An aspartate that could accept a backbone hydrogen bond from one binder loop and a salt bridge from another marked this site on the target, Caffeine-induced death protein 2 from Fungi incertae sedis. Around it lay a largely helical surface of charged and aliphatic side chains, and the binder was a 114-residue nanobody. All structures and binding effects here were predicted, and none was measured.

Target sequence: MAEKKLNANTCYNLSFFKDIMKELRRVDDNIIPRLNTTDTHSEKACGEFFAQLADSYKKREEAVDYCLKVMDEQIAKKTKLLEEDPDDYDTQSSLFSDETKRRMIANELVVEDIVRARSLQVFKNKCKIFDTSSLELKS

Starting nanobody: QVQLVESGGGLVQVGGSLRLSCVVSGSTLGAHSIGWYRQAPGKRREMVADIYRSGDIYYAGSVKGRFTISRDNAKKTSYLQMNNVKPEDTGVYYCRLRSIDYYWGQGTQVTVSS

This is the structural model for those sequences.
Amino acid sequence: MAEKKLNANTCYNLSFFKDIMKELRRVDDNIIPRLNTTDTHSEKACGEFFAQLADSYKKREEAVDYCLKVMDEQIAKKTKLLEEDPDDYDTQSSLFSDETKRRMIANELVVEDIVRARSLQVFKNKCKIFDTSSLELKS
Amino acid sequence: QVQLVESGGGLVQVGGSLRLSCVVSGSTLGAHSIGWYRQAPGKRREMVADIYRSGDIYYAGSVKGRFTISRDNAKKTSYLQMNNVKPEDTGVYYCRLRSIDYYWGQGTQVTVSS
């Protein structure tokens, strides 16, 4: 299988970005069957599983953060240009497009908040004595 | 929907301290960062401090070591502690949330007097 990688140009391809996020979310998507085959009475086994969640969360955060920074930089540049020339209609159209794409990428953080909260609740119910505070989402 | 309200602005003497607060109402799902910007008369709005959901914190060089940004997620509040204030710190201070959209507060005036 071809490996999918992000760069500044691919941040504008929402379908590609969403496929990367879907791949990285497999640990959350499969959390119940994977925990069912885990010795959840073992603190070591729970810790190893929790480490896999943490690693996946870090990679997903980095992917979204990267593309949001790419989009924010472009939006800031075009906003400044429009302050200097408000009638630059090409820049207005380009800015609107960038803002729309940024909003769609940022929506992946809404999905992250929901998915992570659900997964951590499932993990806590199975690995009851394990401290999950390091990955709990702040509301 | 999402609203930001700044408070804590006012008159402060050179070398003094002031603490600004920004309360977010509405959903914070998907929030990426919350930060503080300021605008002095006749100048462009500039970044002062920003705190990311990862915990990373960034400061403008002109305030580093004097200002501290923090947040209390349970209260949906960001704080800007301004210490050892200078006349160039005078301006309107705005809170900004980067989430699905960018959200700005109305601003709170800070005036540093000698």
């Amino acid at each position: 299988m071809a490996e999918k990688k992000l760069n500044a140009n691919t941040c504008y391809n929402l379908s590609f970005f969403k496929d990367i996020m879907k791949e990285l979310r497999r640990v959350d998507d499969n959390i119940i069957p994977r925990l069912n085959t885990t010795d959840t009475h073992s603190e070591k086994a729970c810790g190893e599983f929790f480490a896999q969640l943490a690693d996946s969360y870090k990679k997903r955060e980095e992917a979204v953060d990267y593309c949001l920074k790419v989009m924010d930089e472009q939006i800031a540049k075009k906003t400044k240009l429009l302050e200097e020339d408000p009638d630059d209609y090409d820049t207005q159209s380009s800015l609107f497009s960038d803002e729309t794409k940024r909003r769609m990428i940022a929506n992946e953080l809404v999905v992250e908040d929901i998915v992570r909260a659900r997964s951590l609740q499932v993990f806590k119910n199975k690995c009851k004595i394990f401290d999950t505070s390091s990955l709990e989402l702040k509301s | 929907q999402v609203q930001l309200v700044e408070s804590g602005g006012g008159l402060v003497q050179v070398g003094g301290s002031l603490r600004l607060s920004c309360v977010v109402s509405g959903s914070t799902l998907g929030a990426h960062s919350i930060g503080w910007y300021r605008q002095a008369p006749g100048k462009r709005r500039e970044m002062v401090a920003d705190i990311y959901r990862s915990g990373d914190i960034y400061y403008a060089g002109s305030v580093k070591g004097r200002f501290t940004i923090s947040r209390d997620n349970a209260k949906k509040t960001s704080y800007l502690q301004m210490n050892n204030v200078k006349p160039e710190d005078t301006g309107v201070y705005y809170c900004r949330l980067r989430s699905i959209d960018y959200y700005w507060g109305q601003g709170t005036q800070v005036t540093v007097s000698s």

Numbering is sequential along each chain and follows no antibody scheme. The parent sequence in each trial was the best design so far.

## Trial 1: Thr28Val

Binder Thr28, in CDR1, only grazed target Asp113 and Ser139. Versus the parent sequence, Thr28Val was predicted to bind better, and it was carried forward. Valine itself just brushed Asp113, but binder Leu29 reached target Ile114, and binder Tyr52 and Ser54 gained hydrogen bonds to target Asp72 and Asp65, respectively. The benefit was probably indirect.

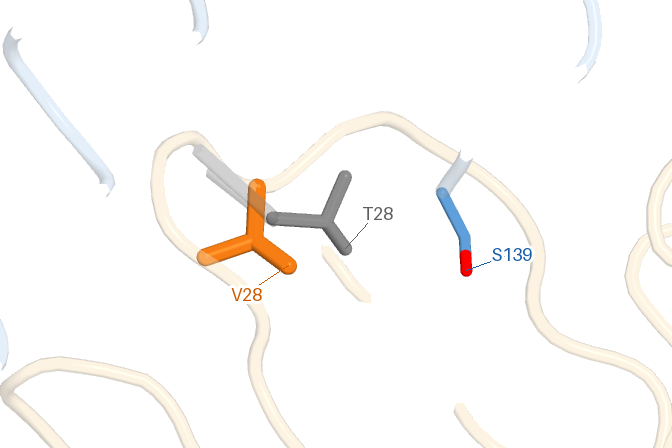
Thr28Val near target Ser139, with the old side chain gray, the new one orange and target residues blue. Here and below, any dashes link polar atoms that lie close in one sampled model; the text follows the consensus of the predictions, so the two can differ.

## Trial 2: Arg53Asn

In CDR2, Arg53 formed salt bridges with target Glu61 and Asp113 and lay against Leu109. Arg53Asn yielded a far looser predicted binder, with no reliable placement on the target. A short, neutral amide presumably could not span the two carboxylates.

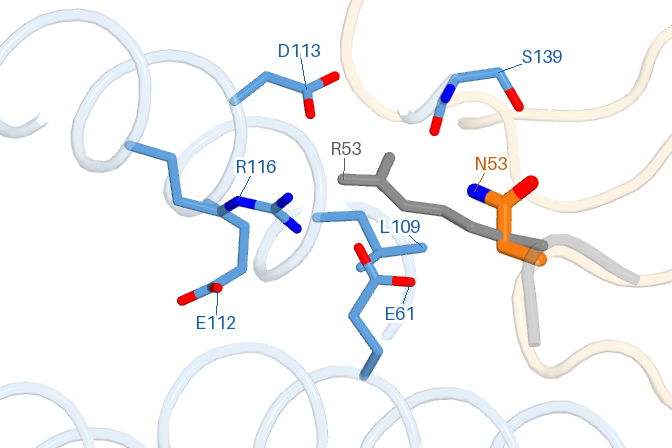
Arg53Asn overlaid on the parent pose, near target Glu61, Leu109, Asp113 and Arg116.

## Trial 3: Asp56Ser+Ser99Pro

Asp56 of CDR2 paired with target Lys69, while the backbone of CDR3 Ser99 hydrogen-bonded to target Arg102. The computed result for Asp56Ser+Ser99Pro was a large loss of binding. Neither new residue held a steady contact, and binder Ile100 lost its backbone bond to Arg102. Either the missing charge or proline's backbone constraint could have been responsible.

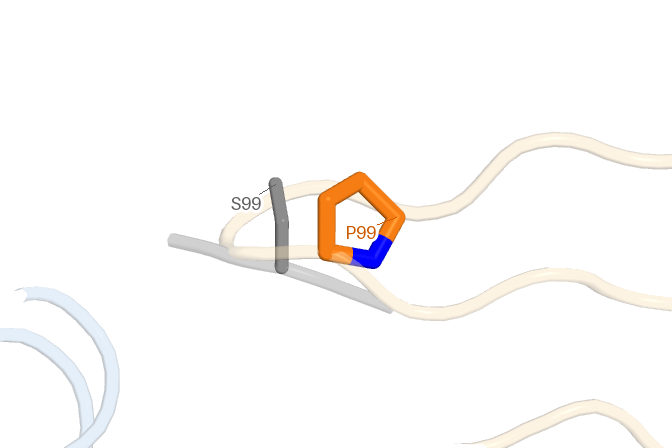
Ser99Pro, with no target residue near enough to draw.

## Trial 4: Leu29Tyr+Tyr102Phe

Leu29 of CDR1 rested on target Val110, Asp113 and Ile114, and Tyr102 of CDR3 leaned on and hydrogen-bonded to target Arg102. The predicted affinity of Leu29Tyr+Tyr102Phe sank far below that of the parent sequence. Tyr29 still met Val110 and Ile114, but Phe102 scarcely reached Arg102. Both the added bulk and the missing hydroxyl may have contributed.

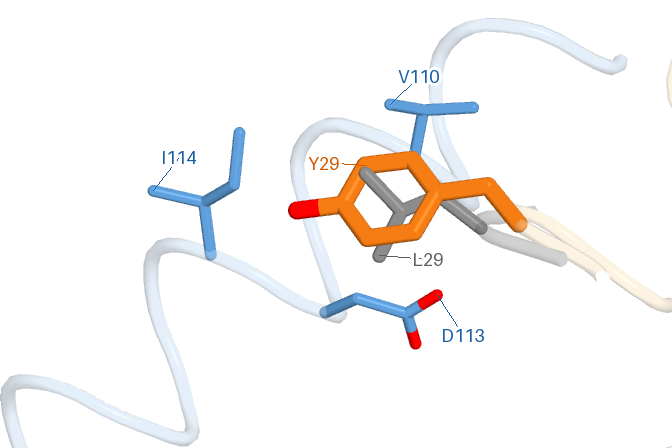
Leu29Tyr beside target Val110, Asp113 and Ile114.

## Trial 5: Ile100Val

Ile100 of CDR3 made backbone hydrogen bonds to target Arg102 and Arg103 and covered Arg103, Ala106, Asn107 and Val110. Introducing Ile100Val gave tighter modelled binding, and it joined the parent sequence. Valine kept most of these contacts, giving up Val110 and the bond to Arg103. The smaller branched side chain may have fitted more easily, but the contacts did not explain the gain.

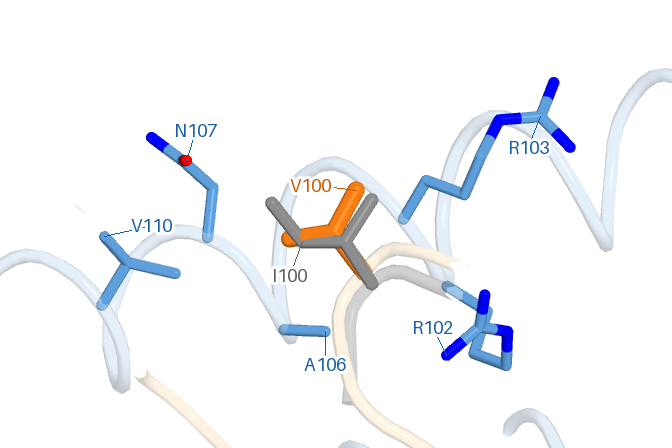
Ile100Val among target Arg102, Arg103, Ala106, Asn107 and Val110.

## Trial 6: Ala31Asp

Ala31 of CDR1 lightly touched target Leu109, Asp113 and Ser139. Ala31Asp strongly disfavored predicted binding. The nanobody shifted, and its Leu29 left target Val110 and Ile114. Asp31 still grazed Asp113, suggesting repulsion between the carboxylates.

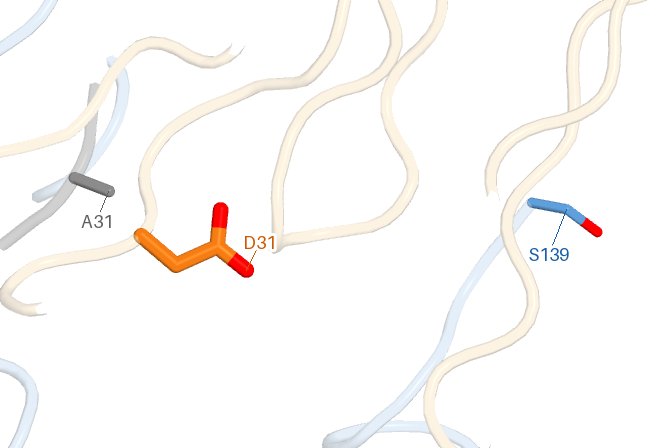
Ala31Asp near target Ser139.

## Trial 7: Leu29Pro

Binder Leu29 sat on the hydrophobic target pair Val110 and Ile114. Versus the parent sequence, Leu29Pro was predicted to bind far worse. Proline only skimmed Val110 and Asp113. It probably lacked the reach to cover this patch and may also have distorted CDR1.

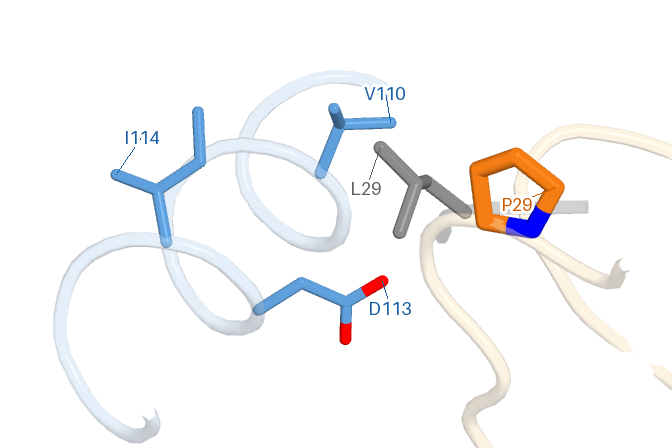
Leu29Pro beside target Val110, Asp113 and Ile114.

## Trial 8: Tyr102Ile

Binder Tyr102 lay against target Arg102. Tyr102Ile yielded a much looser binder in the model. Isoleucine found no lasting contact, and binder Ser99 lost its backbone bond to Arg102. A flat aromatic ring likely suited the arginine better than a branched aliphatic group did.

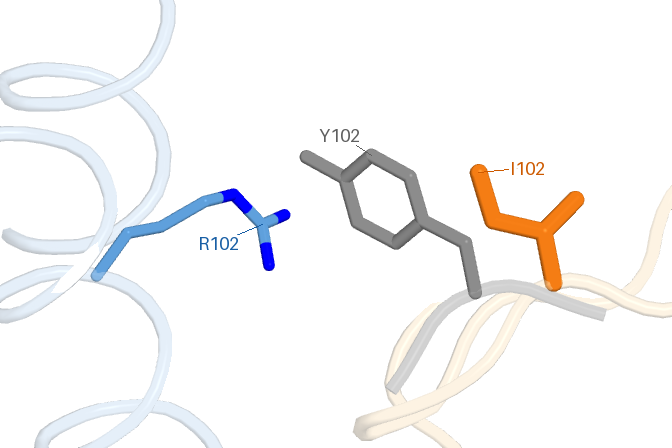
Binder Tyr102Ile beside target Arg102.

## Trial 9: Val100Asn+Tyr102Asp

Binder Val100 touched target Arg103, Ala106 and Asn107, while its backbone and binder Tyr102 engaged target Arg102. For Val100Asn+Tyr102Asp, the result was a large loss of computed binding. Asn100 hydrogen-bonded to Asn107, and Asp102 had no stable partner. Polar groups apparently could not replace the lost packing, even near the target's arginines.

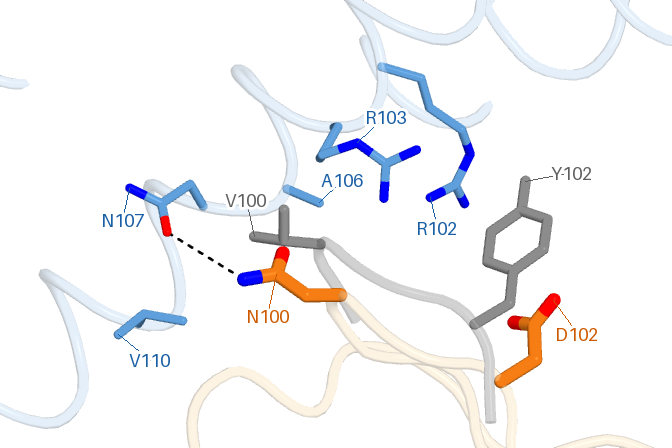
Val100Asn+Tyr102Asp with target Arg102, Arg103, Ala106 and Asn107.

## Trial 10: Asp56Tyr+Val100Ala

Binder Asp56 formed a salt bridge with target Lys69, and binder Val100 nestled against target Arg103, Ala106 and Asn107. The expected affinity of Asp56Tyr+Val100Ala fell far below that of the parent sequence. Tyr56 lay on target Asp65 and Tyr66, while Ala100 made no steady contact. The new ring contacts probably failed to offset the lost ion pair and CDR3 packing.

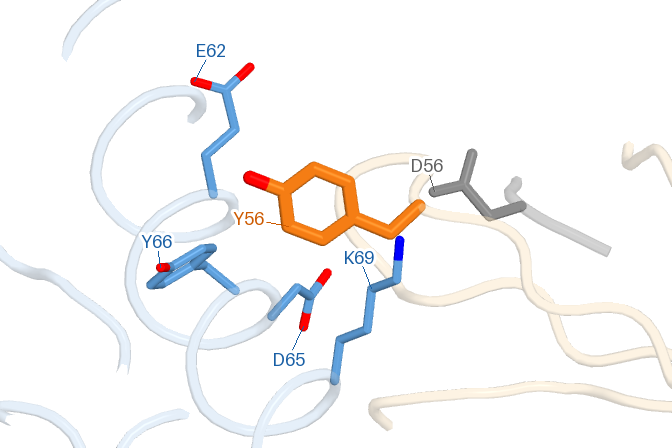
Asp56Tyr near target Glu62, Asp65, Tyr66 and Lys69.

## Trial 11: Gly30Asn

Gly30 of CDR1 hydrogen-bonded through its backbone to target Asp113. Introducing Gly30Asn gave far looser predicted binding, and no dependable binding mode emerged. That close backbone approach may have left no room for a side chain, or required glycine's flexibility.

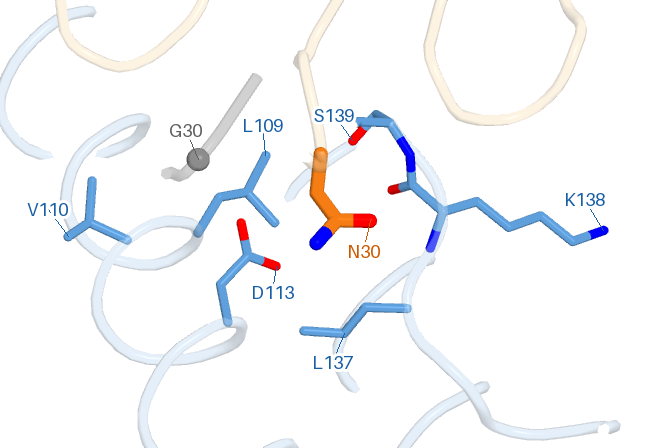
Gly30Asn overlaid on the parent pose, near target Leu109, Val110 and Asp113.

## Trial 12: Asp56Glu

Binder Asp56 paired with target Lys69, close to the like charge of target Asp65. Asp56Glu disfavored modelled binding. Glutamate hardly touched Lys69, and binder Tyr52 also lost contact with that lysine. With the charge unchanged, the extra length probably upset the geometry.

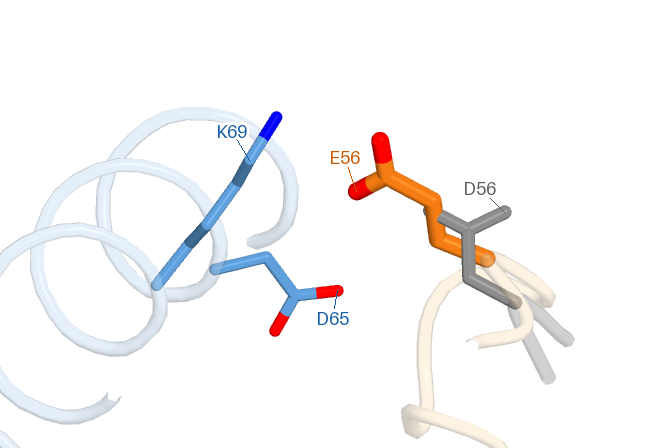
Asp56Glu beside target Asp65 and Lys69.

## Trial 13: Tyr52Ile+Asp56Glu

Tyr52 of CDR2 hydrogen-bonded to target Asp72 and rested on Lys69, the partner of binder Asp56. Versus the parent sequence, Tyr52Ile+Asp56Glu was predicted to bind far worse. Glu56 kept the salt bridge this time, but Ile52 only brushed target Asp65 and Lys69. The loss exceeded that from Asp56Glu alone, suggesting that removing the tyrosine added a cost.

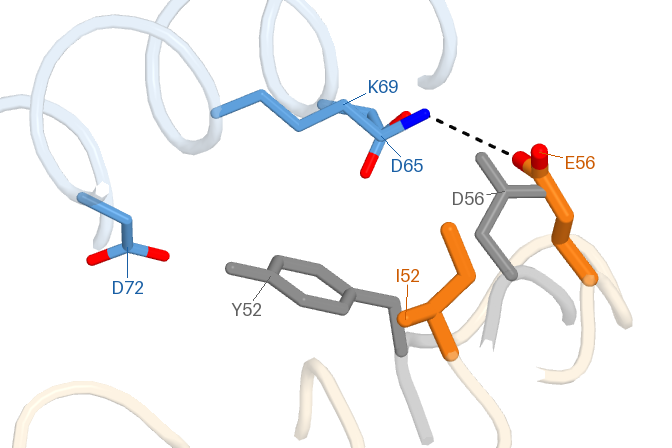
Tyr52Ile+Asp56Glu with target Asp65, Lys69 and Asp72.

## Trial 14: Gly30Ser+Tyr102Ser

Binder Gly30 bonded to target Asp113, and binder Tyr102 leaned on target Arg102. Gly30Ser+Tyr102Ser yielded a far looser predicted binder that could not be placed with confidence. Crowding in CDR1 and loss of the CDR3 ring were both plausible causes.

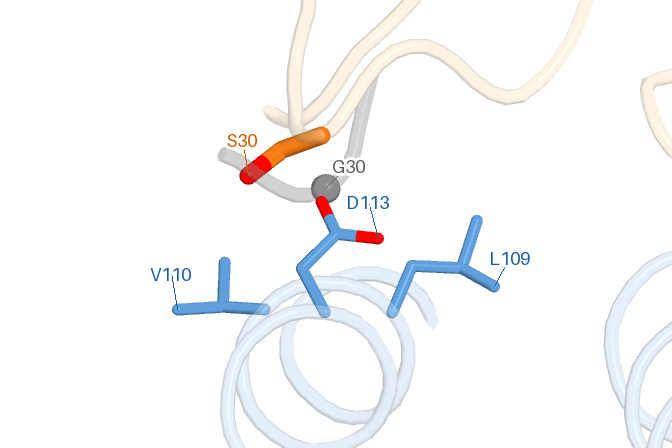
Gly30Ser near target Leu109, Val110 and Asp113.

## Trial 15: Arg53Val

Binder Arg53 linked target Glu61 and Asp113 while touching Leu109. The computed result for Arg53Val was a large loss of binding, with no trustworthy pose. As neither valine nor asparagine could stand in, arginine's length and positive charge probably mattered.

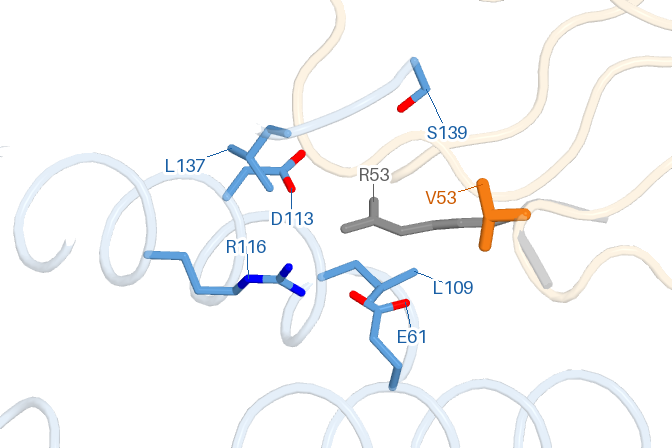
Arg53Val overlaid on the parent pose, near target Glu61, Leu109, Asp113 and Arg116.

## Trial 16: Asp56Phe+Ser99Phe

Binder Asp56 held target Lys69, and the backbone of binder Ser99 held target Arg102. The predicted affinity of Asp56Phe+Ser99Phe dropped far below that of the parent sequence. No convincing complex formed in the model, so the lost charge and added bulk remained only possible explanations.

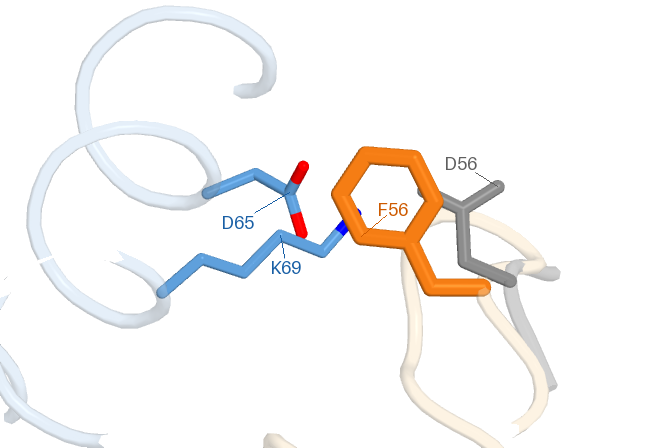
Asp56Phe overlaid on the parent pose, beside target Asp65 and Lys69.

## Trial 17: His32Tyr+Tyr52Trp

His32 of CDR1 touched target Leu68 and Leu109 and hydrogen-bonded to Arg102, while binder Tyr52 met target Lys69 and Asp72. Introducing His32Tyr+Tyr52Trp gave tighter predicted binding, and both replacements were kept. Tyr32 retained Leu68 and the Arg102 bond, exchanging Leu109 for target Ala106. Trp52 lacked the bond to Asp72 but spread over Leu68, Lys69 and Asp72. The larger rings probably covered the helical surface better, though neither was tested alone.

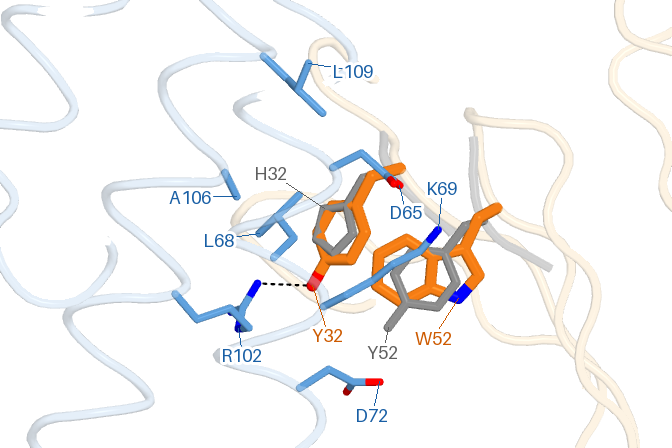
His32Tyr+Tyr52Trp among target Leu68, Lys69, Asp72, Arg102, Ala106 and Leu109.

## Trial 18: Tyr32Leu

Binder Tyr32 lay against target Leu68 and Ala106 and hydrogen-bonded to Arg102. Tyr32Leu disfavored predicted binding. The pose moved, placing Leu32 on target Glu61 and Leu109 and taking binder Leu29 off target Val110 and Ile114. A ring able to hydrogen-bond, as in histidine or tyrosine, probably helped to orient the nanobody.

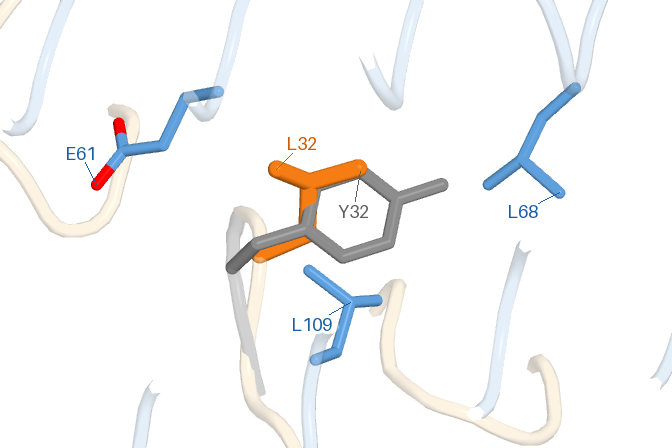
Tyr32Leu with the parent binder overlaid on the new pose, near target Glu61, Leu68 and Leu109.

## What the predictions favored

The best design carried Thr28Val+His32Tyr+Tyr52Trp+Ile100Val. It had a confidently modelled interface and was predicted to bind far better than the starting nanobody.

Final sequence: QVQLVESGGGLVQVGGSLRLSCVVSGSVLGAYSIGWYRQAPGKRREMVADIWRSGDIYYAGSVKGRFTISRDNAKKTSYLQMNNVKPEDTGVYYCRLRSVDYYWGQGTQVTVSS

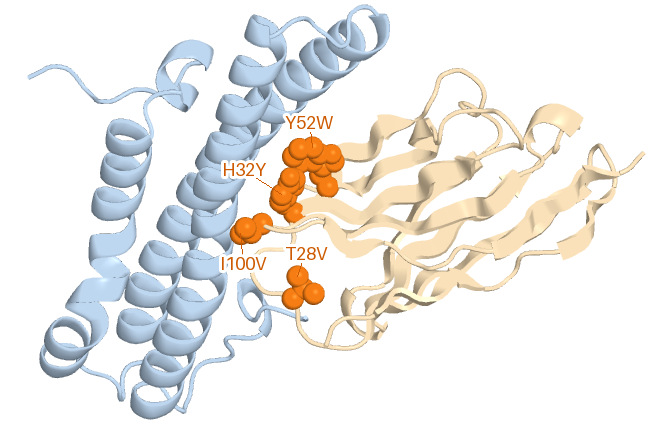
The final complex, with the target pale blue, the binder pale orange and side chains differing from the start as orange spheres.

In binder CDR1, the predictions favored valine at 28, leucine at 29 over target Val110 and Ile114, glycine at 30 against Asp113, and a hydrogen-bonding ring at 32. In CDR2, they favored a broad aromatic at 52 over target Leu68 and Lys69, arginine at 53 between Glu61 and Asp113, and a short acid at 56 for Lys69. In CDR3, they favored a compact branched hydrophobe at 100, with the backbone at 99 and 100 and a tyrosine at 102 gathered around target Arg102.

The binder replacements to avoid, on these predictions, were proline at 29, a side chain at 30, an acid at 31, a short neutral residue at 53, a longer acid at 56, and removal of the rings at 32, 52 or 102.